Refining a minibinder against the hydrogenase maturation protease HyCI

The target is the hydrogenase 3 maturation endopeptidase HyCI from Methanomicrobiales.

Target sequence: MHLLLGIGNDLLADDGIGCLVADRLHHPDWHSVIAGTVPENFTRLIRDLHPEILLLVDAAQLNLPPGSIRIIPQDRVADVGIGTHQLPLDALCDIVSPYCGRIIIIGIQPGVVEIGEEMTQPVTEAGETLISQITDGGYLSLPVFGSR

Starting binder: HPLSREERYERRRRILYPVFERIYDLMRRLRRKYAGTDKEDDGEFSDLLAFYLFYRYLHEDRGLSPEDVVNSEEFLQFLDDHYRRKYQ

Here is the predicted structure of the unmutated complex.
């Protein structure tokens, strides 16, 4: 059993991409959750499920074109703004790591992050591409942020 | 031969498992002591984060081993003081 947490604020256009992926992923091997801006509220669920894979999906500043998709190493999450706001996402990953087989963090480069704006088409299409890759296992081969 | 990033992450997870099992055990005991129940409450993640960050301070900044931190008087007192204030 795998668990996906969709992270982000869907009131802020492309910042909601993790929520969109979580909402639209339908696969028998995946439990998907729209965690929004409070992924820390799901630590009990993670402990109870013991997921083989915990997949975190959020918008990330990759310095790449909007819609670019990268795996983010846990020690680089602060560099790309994943996990929003004041919460140290690396600490959250440490806290839940004993109960997961593997934690994978995927960032999608946003274009527009403004209240009341629509999600852009490149980012929406990136979300659909990622859903397809989760379904076929291709996401495991995504390029890693900061490596060649 | 230095460890790869993946190998360092896996080693860290193995170190952290007994650390978090100990912290959760202490949290259950302290909830019973101060609240009369071992049931988790709405503030559990906030409590756990505070305790983990203090663990990191003792381990990384003060140089105590992971096992020594979670069994230290300083760590136990920090958790005890936290729950005493929470449930006064």
């Amino acid at each position: 059993m795998h668990l996906l947490l969709g992270i982000g604020n869907d009131l802020l256009a492309d910042d909601g991409i993790g929520c969109l992926v979580a909402d639209r992923l339908h696969h028998p091997d995946w439990h998907s959750v729209i965690a929004g801006t409070v992924p820390e509220n799901f630590t009990r669920l993670i402990r109870d499920l013991h997921p083989e894979i915990l997949l975190l999906v959020d918008a990330a500043q990759l310095n790449l074109p909007p819609g670019s998709i990268r795996i983010i190493p846990q020690d680089r999450v602060a560099d790309v703004g994943i996990g929003t706001h004041q919460l140290p996402l690396d600490a959250l990953c440490d806290i839940v790591s004993p109960y997961c087989g593997r934690i994978i963090i995927i960032g999608i480069q946003p274009g527009v992050v403004e209240i009341g704006e629509e999600m852009t088409q490149p980012v929406t299409e990136a979300g659909e591409t990622l859903i397809s890759q989760i379904t076929d296992g291709g996401y495991l081969s995504l390029p890693v942020f900061g490596s060649r | 031969h230095p460890l790869s990033r993946e190998e360092r992450y896996e080693r860290r997870r193995r170190i952290l498992y007994p650390v978090f099992e100990r912290i959760y055990d202490l949290m259950r005991r302290l909830r019973r002591k101060y609240a009369g129940t071992d049931k988790e409450d709405d503030g559990e993640f906030s409590d756990l984060l505070a305790f983990y960050l203090f663990y990191r301070y003792l381990h990384e900044d003060r140089g105590l081993s992971p096992e020594d931190v979670v069994n230290s008087e300083e760590f136990l007192q920090f958790l005890d003081d936290h729950y005493r204030r929470k449930y006064q």

Every structure and outcome described here comes from computational prediction rather than measurement.

The first mutant combines E21F and F45L, and it scores far below the starting design. The binder's E21, in helix 1, hydrogen-bonds to target Y99, which phenylalanine cannot do. Its F45, in helix 2, rests against target E40, T43, L87, L92 and I95. The mutant cannot be placed reliably on the target, so neither swap can be singled out, and the start remains the working design.

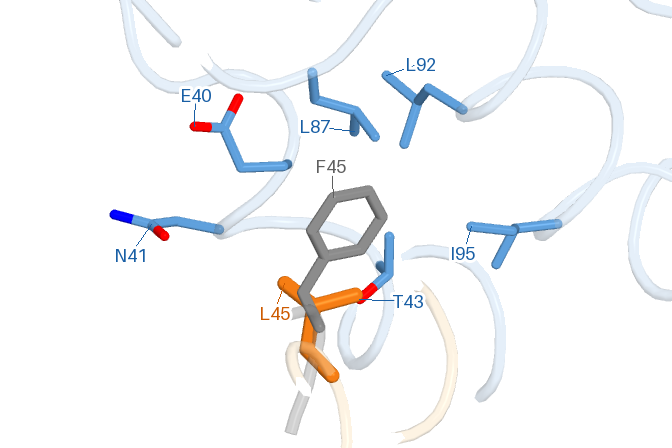
F45L near target T43, L87, L92 and I95, with the old side chain gray, the new one orange and target residues blue. The close-ups each come from a single predicted structure, whose polar contacts are dashed; the text follows the consensus of the predictions, so the two can differ.

R12H with Y24E scores below the working design. In helix 1, H12 only grazes target D94, where arginine formed a salt bridge. E24 gives up the tyrosine's contact with target R47 and hardly reaches Y99. Binder L49 picks up target L87 and I95 as F45 lets go of L87, but this apparently does not compensate for the shorter side chains.

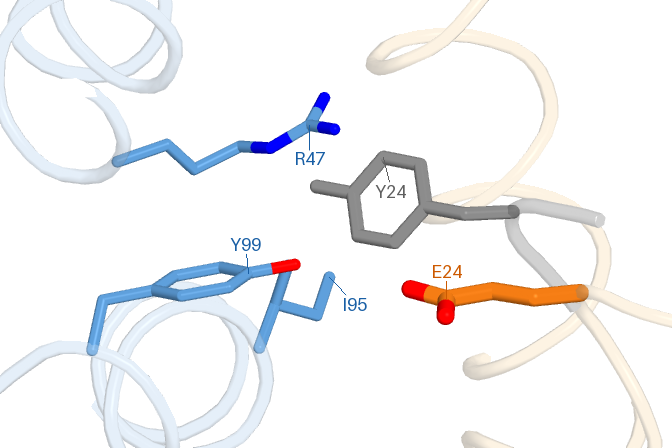
Y24E with target R47, I95 and Y99.

Pairing L16S with Y17M gives a mutant that scores far below the working design. These helix 1 neighbors originally lie against target D94 and P98, respectively. Serine removes most of a nonpolar side chain, and methionine replaces a flat ring with a flexible chain. Either could loosen the fit, but the predicted arrangement is too uncertain to tell.

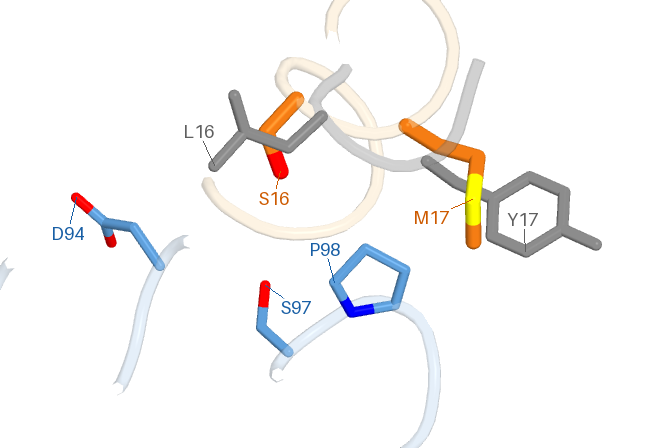
L16S and Y17M with target D94, S97 and P98.

The R13L and E21M mutant also scores far below. Binder R13 touches target S97 and hydrogen-bonds to the backbone of C100 and G101, just past the end of a target helix. Leucine cannot donate those bonds, and methionine is a poor partner for the hydroxyl of target Y99. Losing these polar links may be why no dependable complex emerges.

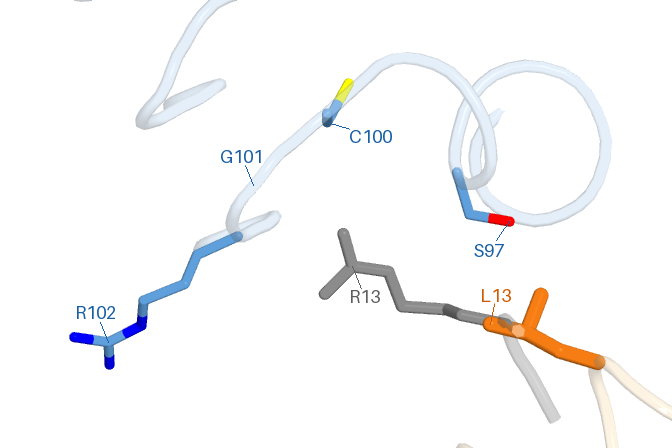
R13L with target S97, C100, G101 and R102.

With Y24L and E44K, the design scores far below the working one. Leucine replaces the binder ring lying against target R47 and Y99, while lysine reverses the helix 2 charge that paired with R47. Both swaps thus disturb partners of one arginine, though without a trustworthy structure their effects cannot be separated.

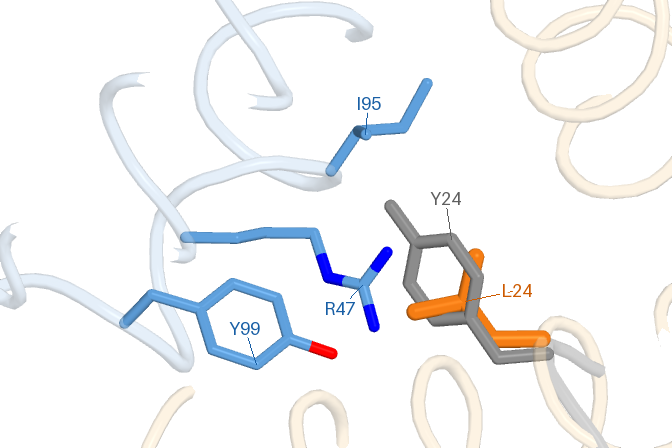
Y24L laid onto the earlier design's pose, with target R47, I95 and Y99.

R12K plus F45V scores about level with the working design and is set aside. Lysine preserves the salt bridge to target D94. Valine keeps target E40 and T43 but loses L87, L92 and I95, at surprisingly little overall cost. Since a smaller residue can serve at binder position 45, E21F becomes the likelier suspect in the first mutant.

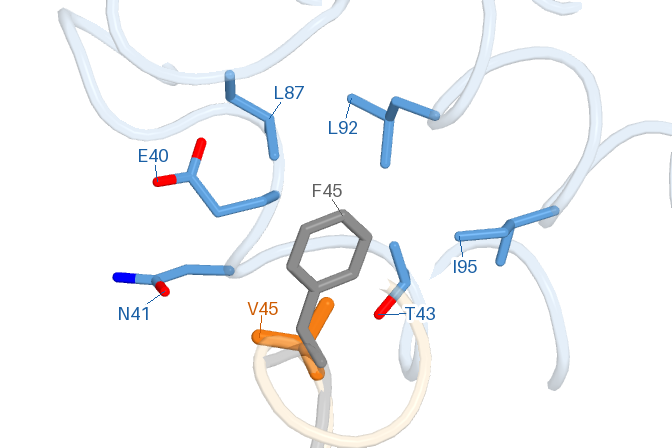
F45V with target E40, T43, L87, L92 and I95.

Next come R5I and F20W, which together score below the working design. Early in helix 1, isoleucine trades a salt bridge with target D75 for contact with V144. W20 keeps the phenylalanine's contacts with target D94, I95 and P98 and adds a hydrogen bond to the D94 backbone, while binder R13 slips off S97. The lost bridge or the bulkier ring could be responsible.

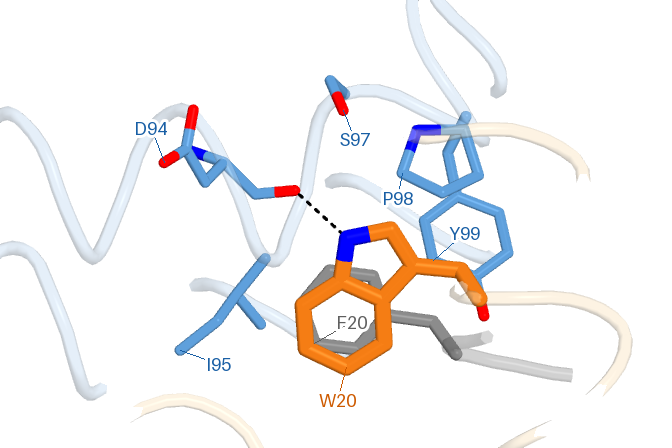
F20W with target D94, I95, P98 and Y99.

The mutant carrying Y9F and R13K scores above the working design and takes its place. Binder Y9 touched target Q74, whereas F9 settles against S97, R102 and I103, where a ring without a hydroxyl may be easier to bury. K13 retains target S97 and the backbone bond to C100, and adds P98. Binder R5 moves away from both the attraction of target D75 and the repulsion of R76. The two swaps share the credit.

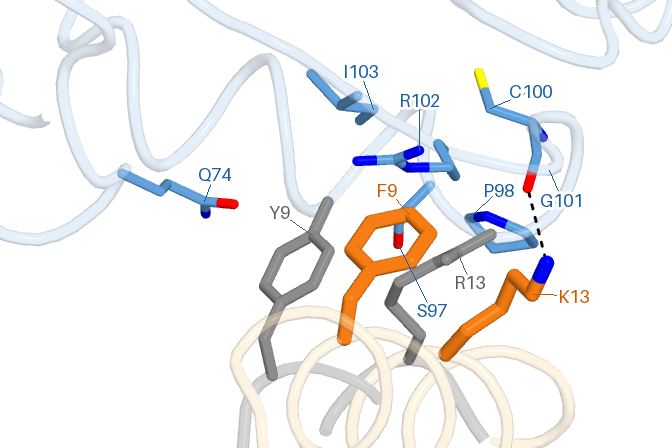
Y9F and R13K with target Q74, S97, P98, C100, R102 and I103.

E40R with L53I scores about the same as this new working design and is not kept. The binder's E40, in a loop, forms salt bridges with target R44 and R47, while R40 puts a positive charge beside R44. Binder position 53 makes no lasting contact either way. That a charge reversal passes so quietly suggests these bridges contribute little.

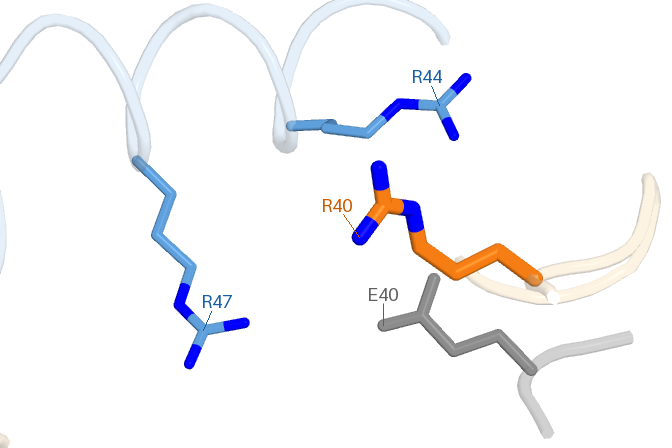
Binder E40R with target R44 and R47.

Combining Y24E and Y52K yields a mutant that scores far below the working design. Binder Y52, in helix 2, covers target A91, D94 and I95 and hydrogen-bonds to D94. Lysine could pair with the aspartate but lacks the ring's broad surface. The mutant's placement is uncertain, and Y24E, which removes the ring beside target R47, may share the blame.

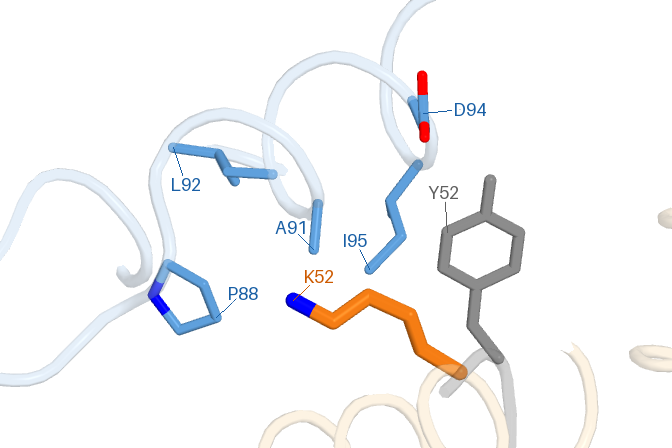
Y52K laid onto the earlier design's pose, with target A91, D94 and I95.

The pair L16R and L53A likewise scores far below. Binder L16 sits against target D94, so arginine might seem a natural partner, yet no convincing complex is predicted. Both serine and arginine have now fared badly here, hinting that the position needs nonpolar bulk. L53 has no stable target contact, but trimming it could weaken the binder's own fold.

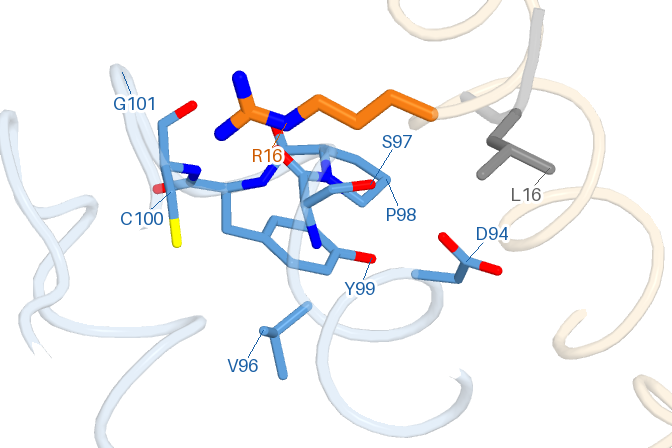
L16R laid onto the earlier design's pose, with target D94, S97 and P98.

E40I together with E44K scores roughly even with the working design, which stays. Binder I40 loses both salt bridges and only brushes target R44, and position 44 makes no persistent contact before or after. Binder R5 and R8 gain bridges to target D75, while Y52 loses A91. The tolerance of E44K here points toward Y24L as the more damaging swap in their earlier pairing.

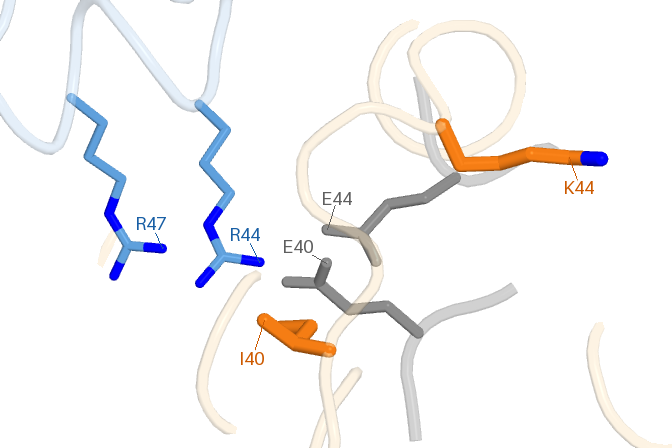
Binder E40I and E44K with target R44 and R47.

A mutant with E40Y and R56S scores below the working design. Binder Y40 leans on target R44 in place of the salt bridges. In helix 2, S56 loses the arginine's light contacts with target D90, A91 and D94, and Y52 comes off A91. Other residues are tolerated at position 40, so removing a positive charge near two aspartates is the more plausible cause.

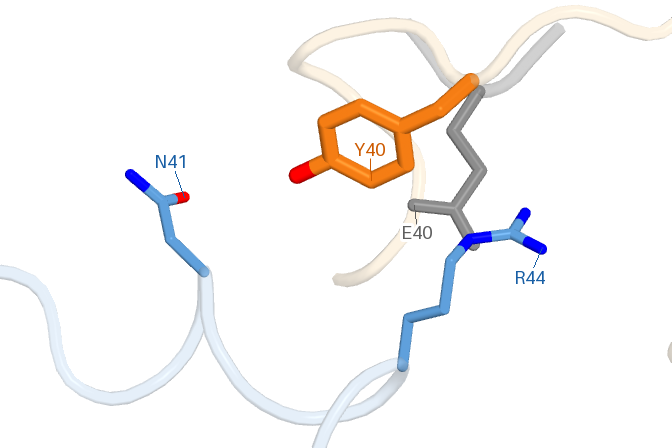
Binder E40Y with target N41 and R44, the old binder laid onto the new pose.

E6F and Y52R together score far below the working design. Binder E6, in helix 1, only skims target R102, whereas Y52 lies in the heart of the interface. No reliable placement is found. With both lysine and arginine appearing in much poorer mutants, a positive charge near target D94 seems no substitute for the tyrosine ring.

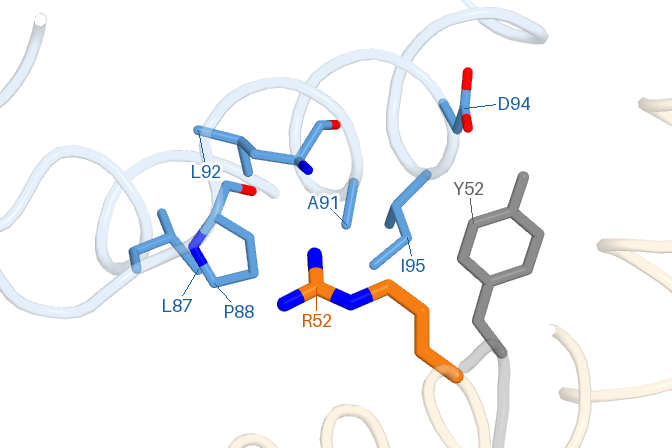
Y52R laid onto the earlier design's pose, with target A91, D94 and I95.

F20I paired with E40P scores above the working design, and both swaps are carried forward. Binder I20 keeps target I95 and P98, releases D94 and reaches Y99, while binder R56 gains a salt bridge to D94. A compact, branched side chain may suit this nonpolar patch better than a ring. P40 gives up the glutamate's bridges and just grazes target R44, but it might stiffen the loop. Neither swap is tested alone.

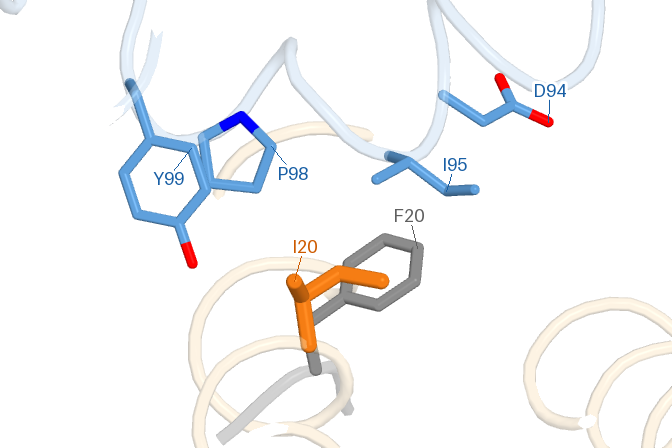
F20I with target D94, I95, P98 and Y99.

The E6N and V69A mutant scores on a par with the working design and is dropped. Neither binder position 6 nor position 69, in helix 3, holds a contact with the target before or after, which fits the lack of change.

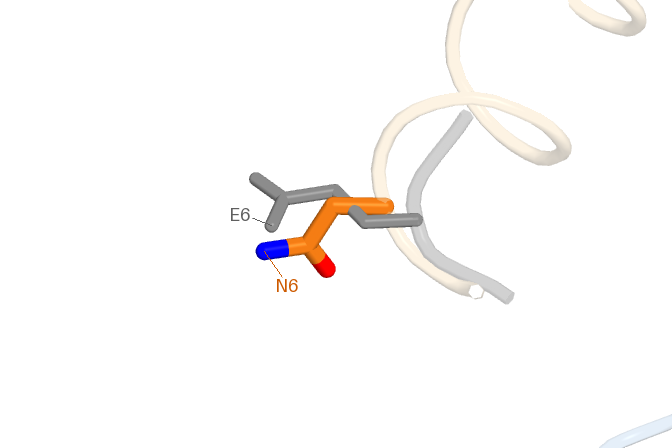
E6N, with no target residue close enough to be drawn.

When E6N is instead joined by R29E, the mutant scores above the working design and replaces it. Binder N6 makes only a glancing contact with target R102, and position 29, in helix 1, has no regular partner on the target. The previous mutant suggests R29E matters more, but the contacts do not explain the gain.

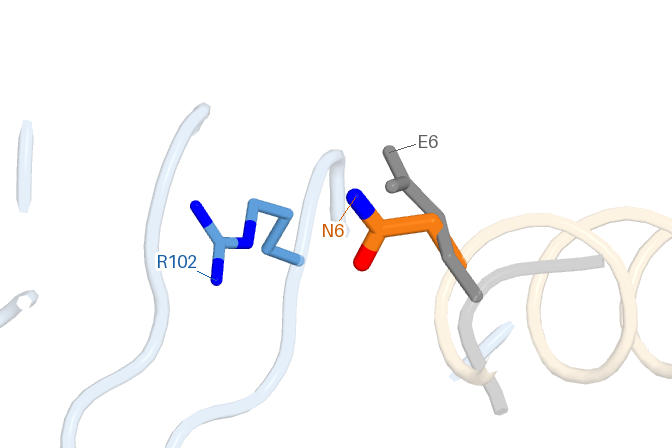
E6N with target R102.

K13T with I20F scores far below the working design. Binder T13 still touches target S97 but loses P98 and the backbone bonds to C100 and G101, probably because it is too short. F20 moves back onto target D94 and off Y99, and binder R56 loses its bridge to D94. Phenylalanine served adequately in earlier designs, so the threonine likely accounts for much of the drop.

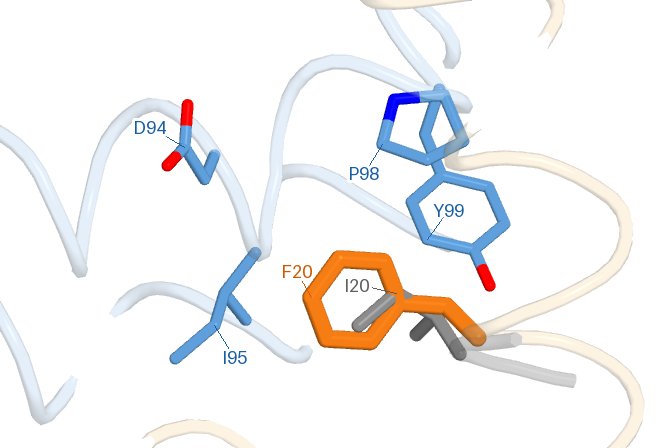
I20F with target D94, I95, P98 and Y99.

Y17A and V70L score much like the working design and are not adopted. Binder A17 still meets target P98 but no longer Y99, and position 70, in helix 3, stays clear of the target. The ring at 17 appears dispensable, which makes L16S the likelier problem in the earlier L16S and Y17M pair.

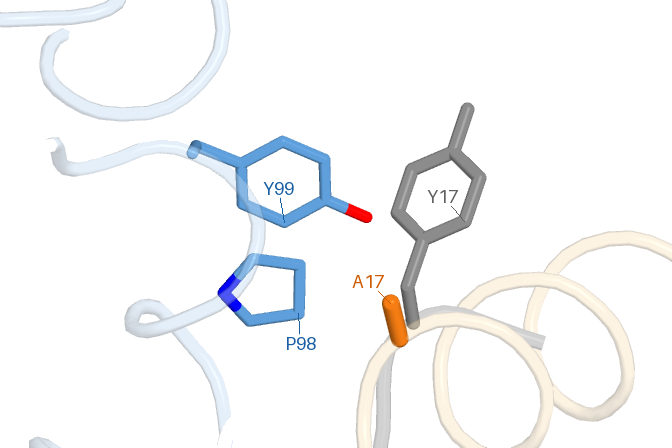
Y17A with target P98 and Y99.

The best design overall carries E6N, Y9F, R13K, F20I, R29E and E40P. It scores far above the start, and its interface is predicted with confidence.

Final binder: HPLSRNERFERRKRILYPVIERIYDLMRELRRKYAGTDKPDDGEFSDLLAFYLFYRYLHEDRGLSPEDVVNSEEFLQFLDDHYRRKYQ

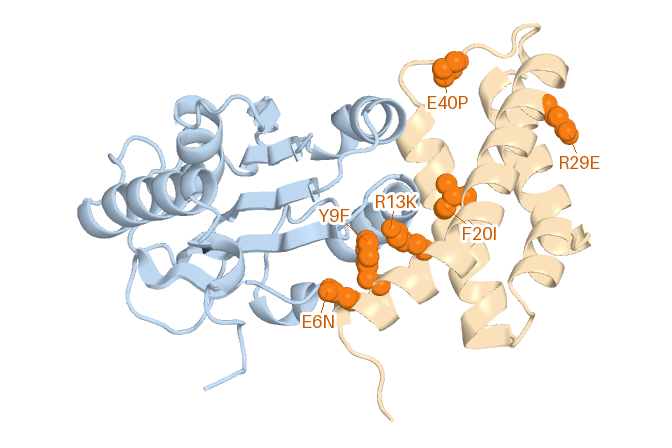
The final complex, with the target pale blue, the binder pale orange and side chains that differ from the start as orange spheres.

The predictions favor a binder that covers the target helix from D90 to Y99 with nonpolar side chains and surrounds them with polar links. On the binder, that means leucine at 16 against target D94, isoleucine at 20 against I95, P98 and Y99, leucine at 48 against I95, and tyrosine at 52 over A91, D94 and I95. Phenylalanine at 9 extends the interface to target R102 and I103, and tyrosine at 24 lies against R47.

For the polar links, the predictions favor positive residues at binder positions 12 and 56 facing target D94 and D90, a long hydrogen-bond donor such as lysine at 13 for the C100 and G101 backbone, and glutamate at 21 for Y99 and R47. Binder positions 17, 40, 44 and 45 look more forgiving. Since the swaps all came in pairs, the cautions are inferences: avoid polar or charged replacements at 16, charged ones at 52, loss of the ring at 24, short or nonpolar residues at 13, nonpolar ones at 21 and extra bulk at 20.